The target was a bacterial GatB/YqeY domain-containing protein.

Target sequence: MLLEQIKADSLEARKRNSKEPGVHTRRVSLLGTLYAEASRVGKDAANRPSTDEEVLAVVRKFIKNLDETIAVLQKAGKNTAGQLEEKAILEGYLPRQLSSEELRAAIESIVADLGEKSPKAMGEVMKQLKERYGGQFDGKLASEAARTILNR

The starting design was a 70-residue minibinder: SPPPSSPRARREARAVRRRFKELMAEVLSDREERAVLRLLERALESGRLSAKASDQEIAAFGAKLFLRVQ

Computed backbone of the complex, before any changes:
Amino acid sequence: MLLEQIKADSLEARKRNSKEPGVHTRRVSLLGTLYAEASRVGKDAANRPSTDEEVLAVVRKFIKNLDETIAVLQKAGKNTAGQLEEKAILEGYLPRQLSSEELRAAIESIVADLGEKSPKAMGEVMKQLKERYGGQFDGKLASEAARTILNR
Amino acid sequence: SPPPSSPRARREARAVRRRFKELMAEVLSDREERAVLRLLERALESGRLSAKASDQEIAAFGAKLFLRVQ
């Protein structure tokens, strides 16, 4: 369970920081905040543990906010090393992303299984792609690739 | 003029300012930080930024304010 992995990593970061004070401060703060936010989703919804899907949504929100901060600071010539470190930590919780080639092959396999190669199949292709590989691809890139394949 | 801040609102604003300073430590100059913090306080008062915002939301919002004060 992803929530429990984040909890374990947060506890480990605190343990390491206790042994080497000041060295792990950024990691401790990030993971503590992440765990608190991720835990709250399931608790607020139904007083239950957050699901992996709910936790991934929080991780992606944190990454989105970091990207916005990085973009602004880079444009202004400011140091972004800390934000990039946080982003790398958060990206470690994302599932493996399909390469462009793997994504195209998956779409072609789905199209072959459907037996229809036309724009009308777009909705069903995207549905099956999400069922098989949800969270492992960028939705915009996937729809563009599917459109290209279906319009041949 | 705006109405006087409540004790709860002042406490929330102090917490957001503290969190912003920690998030942006050694990134902004003291002058830049003070300018952004004043705008953050106004955003909290107007509701443009929630006092319940996460650290990452505060940092992103503050970075946008910093860009505007350039």
């Amino acid at each position: 369970m992803l929530l429990e992995q984040i909890k374990a990593d947060s506890l480990e970061a605190r343990k390491r920081n206790s042994k080497e004070p000041g060295v792990h401060t950024r990691r401790v703060s990030l993971l503590g905040t992440l765990y608190a936010e991720a835990s709250r989703v399931g608790k607020d919804a139904a007083n239950r543990p957050s699901t992996d899907e709910e936790v991934l949504a929080v991780v992606r929100k944190f990454i989105k906010n970091l990207d916005e901060t990085i973009a602004v600071l880079q444009k202004a010539g400011k140091n972004t090393a800390g934000q990039l470190e946080e982003k790398a930590i958060l990206e470690g919780y994302l599932p493996r992303q399909l390469s462009s080639e793997e994504l195209r092959a998956a779409i072609e396999s789905i199209v072959a299984d459907l037996g229809e190669k036309s724009p009308k199949a777009m909705g069903e292709v995207m549905k099956q792609l999400k069922e098989r590989y949800g969270g492992q691809f960028d939705g915009k890139l996937a729809s563009e690739a599917a459109r290209t394949i279906l319009n041949r | 003029s705006p109405p006087p801040s409540s004790p709860r609102a002042r406490r929330e604003a102090r917490a957001v300012r503290r969190r912003f300073k920690e998030l942006m430590a050694e990134v902004l100059s003291d002058r830049e930080e003070r300018a952004v913090l004043r705008l953050l306080e106004r955003a909290l008062e107007s509701g443009r930024l929630s006092a319940k915002a996460s650290d990452q939301e505060i940092a992103a919002f503050g970075a946008k304010l910093f860009l505007r004060v350039q």

The site lay mainly along the target helix that runs through K61, F62, N65, E68, T69, V72, L73 and A76, and extended to K78 and N79 in the following loop and to parts of neighbouring helices. All structures and outcomes described here were predicted by computation, and none was tested experimentally.

The replacement E32K, in the binder's second helix, was predicted to make it a looser binder than the starting design. E32 had formed a salt bridge with target K78, and with lysine there the complex could not be modelled reliably. Facing one positive charge with another probably turned attraction into repulsion, and E32 was kept.

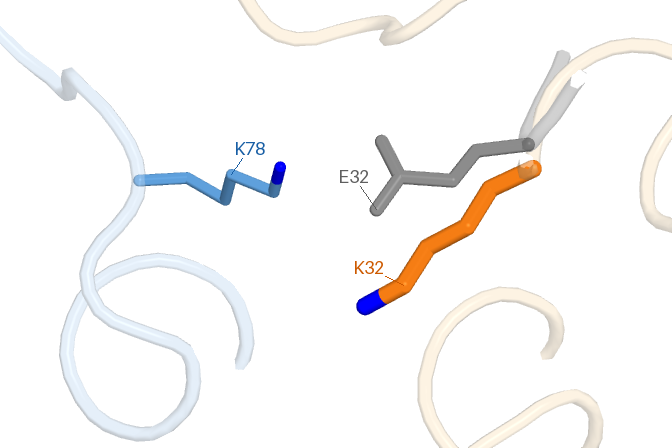
E32K is shown beside target K78 with the variant laid onto the earlier pose, the old side chain in gray, the new one in orange and the target residue in blue. These views use one predicted model apiece and draw its polar contacts as dashes; the text counts only contacts that most of the models share.

Due to D55N, in the third helix, the modelled interaction was reinforced. D55 had only grazed target S29 and T33, whereas the neutral amide hydrogen-bonded to S29. Binder Q56 also gained a hydrogen bond to target E86, and either bond may have helped. This became the best design so far.

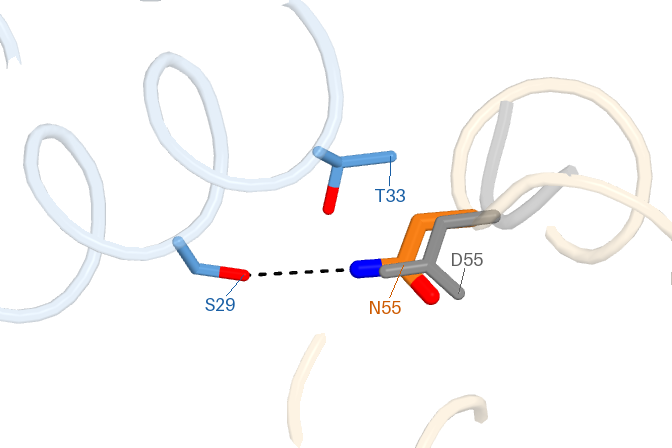
D55N is shown with target S29 and T33.

The predicted grip of the F66L variant neither tightened nor loosened. In the third helix, phenylalanine had rested against target A76, and leucine reached both A76 and K78. New contacts elsewhere, including a salt bridge from binder E26 to target R26, may have offset the loss of the bond between N55 and target S29. F66 was retained.

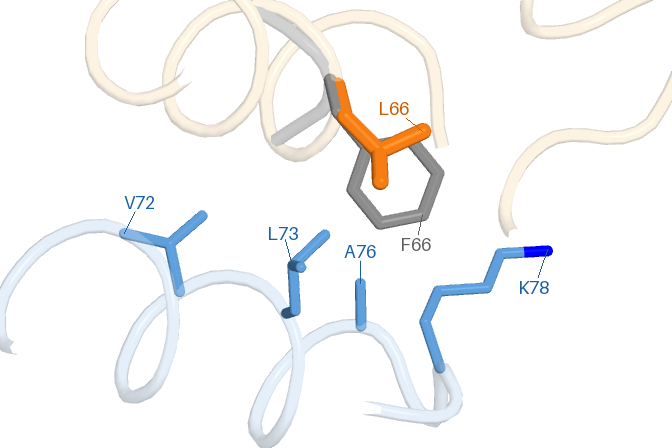
F66L is shown with target V72, L73, A76 and K78.

The M24D variant was expected to bind the target worse. M24, in the first helix, had lain against target L73, and the variant had no dependable placement. A short, charged aspartate was presumably a poor partner for that leucine, and the methionine stayed.

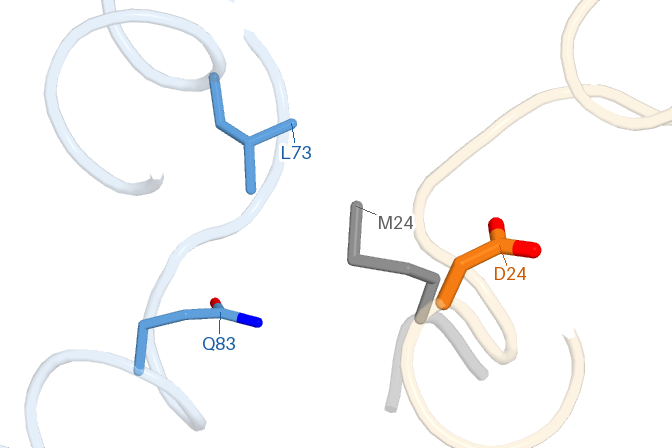
M24D is shown with target L73 and Q83.

E57I made the binder far looser in the predictions than the best design so far. E57, in the third helix, had formed a salt bridge with target K61 while lying near the like charge of target E37. Isoleucine left the binding arrangement uncertain, suggesting that the bridge mattered more than any relief from repulsion. The replacement was dropped.

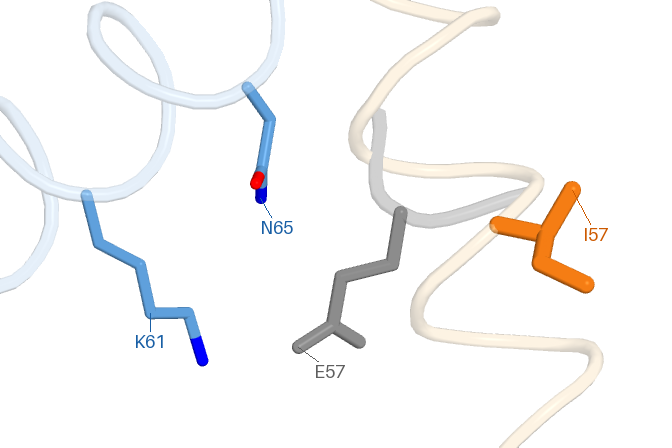
E57I is shown with target K61 and N65, the variant laid onto the earlier pose.

With Q56D, also in the third helix, the computed strength of the interaction was essentially undisturbed. Glutamine had touched target F62 and hydrogen-bonded to E86, while aspartate lay against and hydrogen-bonded to N79 in the target's loop. The binder sat differently on the target, so this said little about how aspartate would suit the original spot. It was not carried forward.

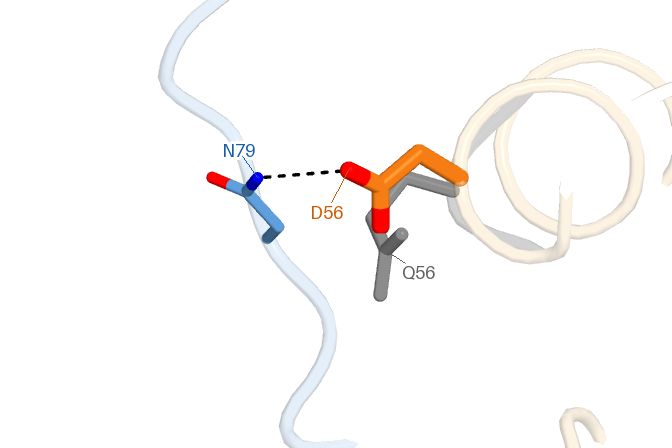
Q56D is shown with target N79, the old binder laid onto the new pose.

The modelled grip of the A63L variant loosened sharply. A63, in the third helix, had nestled against target T69 and V72, and no trustworthy arrangement emerged with leucine. The helices probably approached too closely here to admit a larger side chain, and alanine was kept.

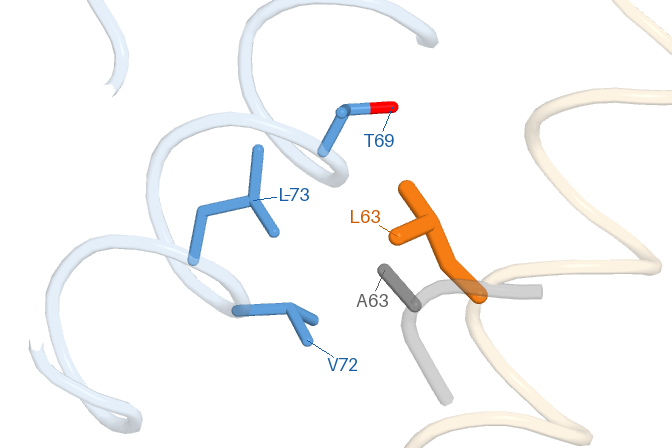
A63L is shown with target T69, V72 and L73.

The A60L variant was predicted to bind better. This third-helix position kept its contact with target N65 and its backbone hydrogen bond to T69, and leucine also reached E68. Binder L23 gained a backbone hydrogen bond with target Q83, while A63 lost touch with target T69 and K64 lost its salt bridge to target E68. Broader coverage of the target helix may have outweighed those losses. A60L joined D55N in the best design so far.

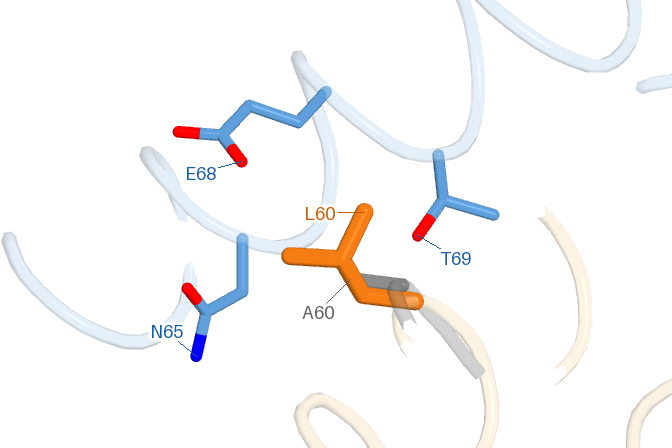
A60L is shown with target N65, E68 and T69.

L60Y was computed to give a looser binder than that design. Tyrosine still lay against target N65 and E68, but a hydrogen bond to E68 took the place of the backbone bond to T69, and binder A63 regained target T69. These contacts did not clearly explain the decline, though the ring may have been too bulky. L60 remained.

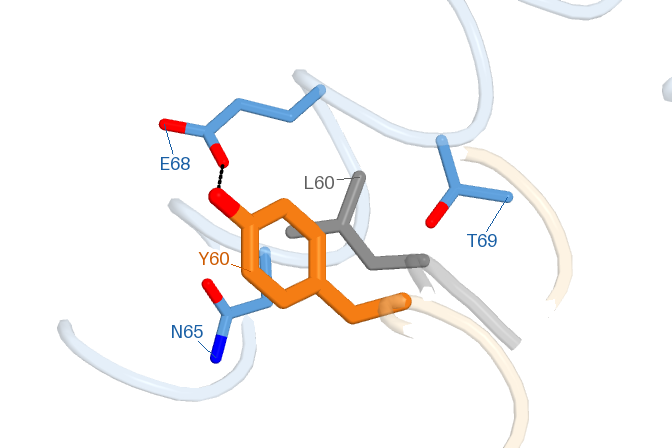
L60Y is shown with target N65, E68 and T69.

Due to Q56N, the predicted interaction was greatly reinforced. Glutamine had touched target F62 and bonded to E86. Asparagine, one carbon shorter, settled against both F62 and N65, hydrogen-bonding to the F62 backbone and to N65. Binder A63 recovered its contact with target T69, and K64 its salt bridge with target E68. The shorter amide seemed to reach its polar partners while letting the helices sit snugly. It was carried forward with D55N and A60L.

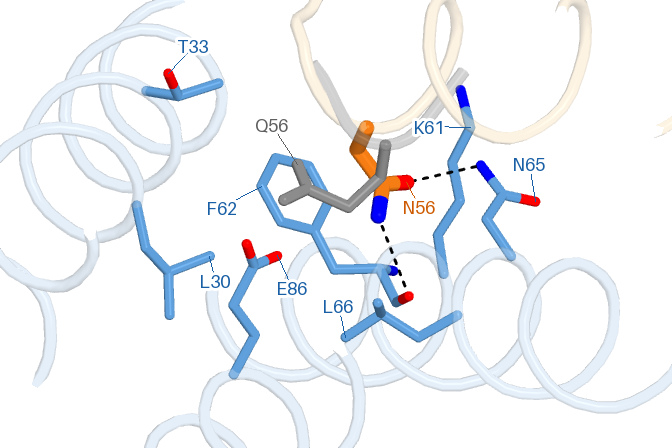
Q56N is shown with target L30, T33, K61, F62, N65, L66 and E86.

The computed grip of the N56M variant loosened greatly. Methionine touched target F62, N65 and L66 but made neither of asparagine's hydrogen bonds. Packing shifted along the third helix, binder S54 parted from target E37, and the bridge from K64 to target E68 disappeared. Added nonpolar contact apparently could not replace the polar fit, so N56 stayed.

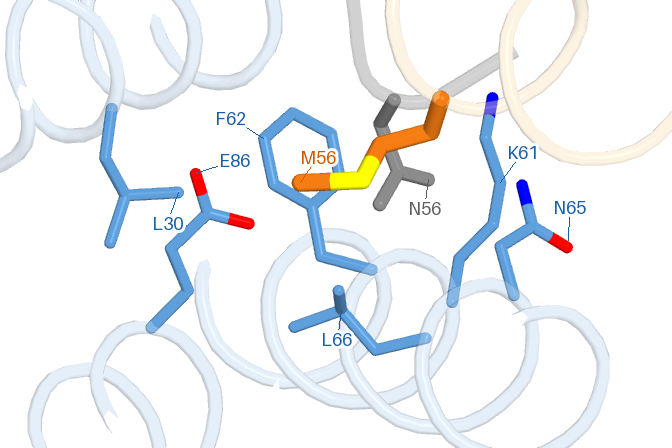
N56M is shown with target L30, K61, F62, N65, L66 and E86.

The L28Y variant was expected to bind about as well as the best design so far. L28, in the loop after the first helix, had only brushed target K78. Tyrosine leaned on target L73, but binder M24 lost that same partner, and A63 lost target T69. Even with new backbone hydrogen bonds involving target R26 and N79, this looked like an even trade, and it was not adopted.

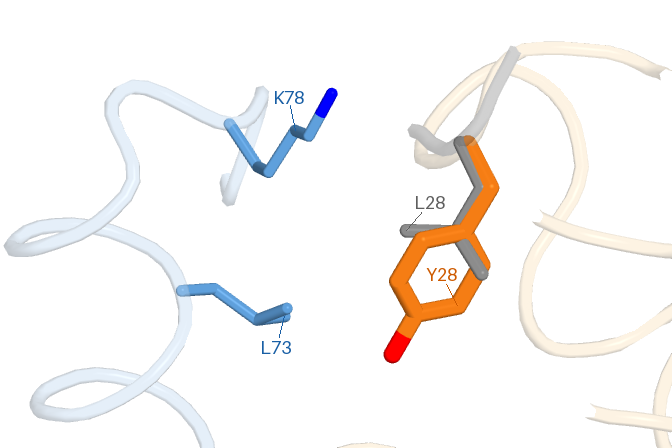
L28Y is shown with target L73 and K78.

E57R was predicted to make the binder looser and was set aside. The salt bridge to target K61 vanished, and arginine found no lasting partner. Together with the isoleucine result, this suggested that a negative charge was what counted here.

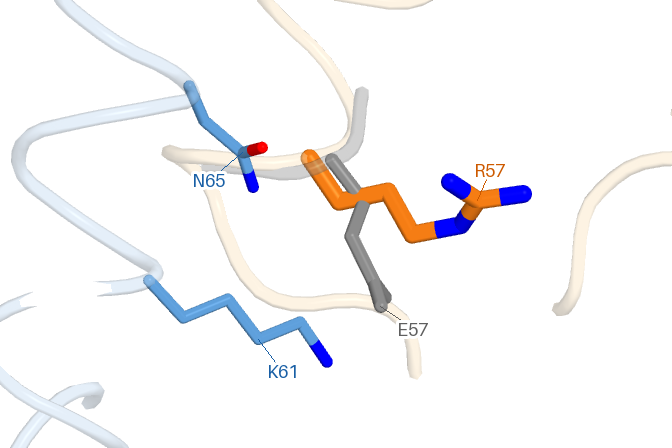
E57R is shown with target K61 and N65.

Due to N56L, the modelled interaction was severely undermined. Like methionine, leucine lay against target F62, N65 and L66 without either hydrogen bond. The third helix's contacts shifted again, and binder S54 lost target E37. Because leucine is close to asparagine in shape, the missing amide was the likely cause, and N56 was retained.

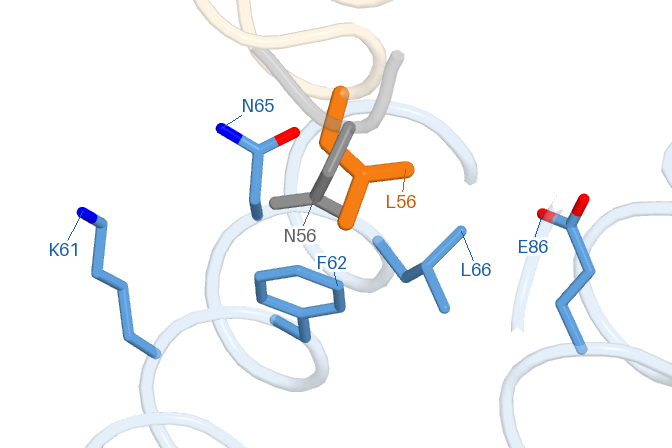
N56L is shown with target K61, F62, N65, L66 and E86.

The predicted grip of the E26P variant was about the same. E26, in a binder loop, had made only glancing contact with target N79, and proline made no consistent contact. The side chain appeared to contribute little, and the replacement was not kept.

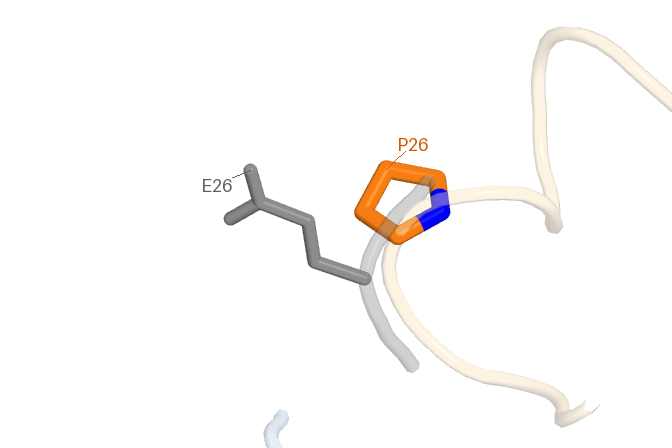
E26P is shown with no target residue near enough to be drawn.

The F66W variant was computed to bind far worse. In the best design so far, F66 lay against target L73, A76 and K78, and tryptophan kept only the latter two. Binder L60 gained packing against target T69, but A63 lost it, and S54 lost target E37. Since leucine had been tolerated earlier, excess bulk was a plausible cause. Phenylalanine stayed.

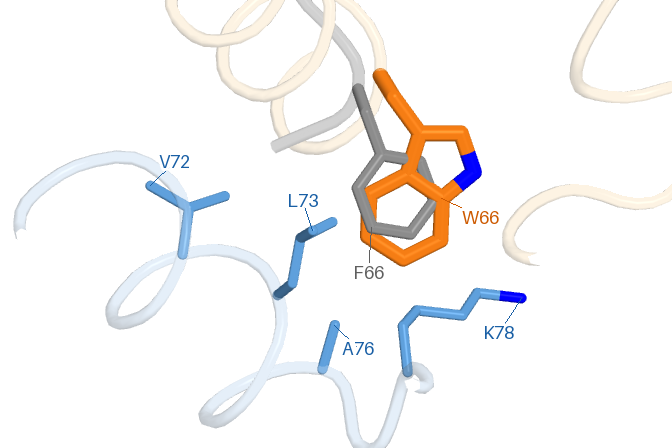
F66W is shown with target V72, L73, A76 and K78.

E22Q, in the first helix, was expected to make the binder neither tighter nor looser. Neither glutamate nor glutamine stayed in touch with the target, which was probably why the charge mattered little. The replacement was not adopted.

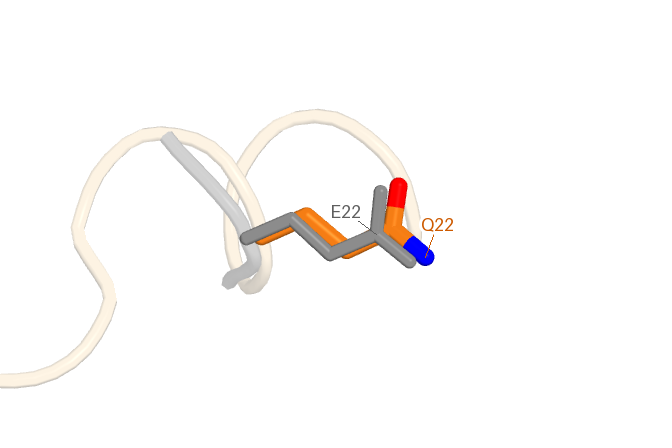
E22Q is shown with no target residue close enough to be drawn.

The best design overall combined D55N, Q56N and A60L. It was predicted to bind far better than the starting design, through a confidently modelled interface.

Final sequence: SPPPSSPRARREARAVRRRFKELMAEVLSDREERAVLRLLERALESGRLSAKASNNEIALFGAKLFLRVQ

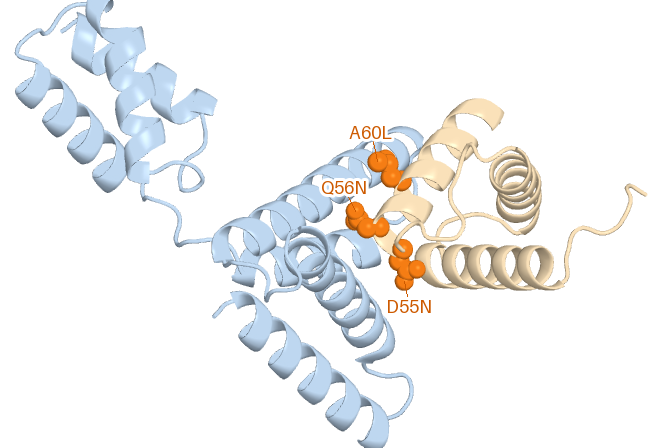
The whole final complex is shown with the target in pale blue, the binder in pale orange and the side chains changed by D55N, Q56N and A60L as orange spheres.

The predictions favoured a binder whose third helix lay closely along the target helix. Position 56 did best with a short amide bonding to target N65 and the backbone of F62, and fared badly with methionine or leucine. Position 55 preferred asparagine to aspartate, although its bond to target S29 did not feature in the final interface. Size appeared to matter further along: leucine beat alanine and tyrosine at 60, against target N65 and E68; alanine suited 63, against T69 and V72; and phenylalanine or leucine suited 66, beside A76 and K78. Binder M24 supplied a nonpolar partner for target L73, and acidic E32 and E57 paired with target K78 and K61. Binder K64 bridged to target E68 but was never varied. The predictions argued against removing or reversing those acidic charges, placing an acid at 24, making 56 nonpolar, or adding further bulk at 60, 63 or 66.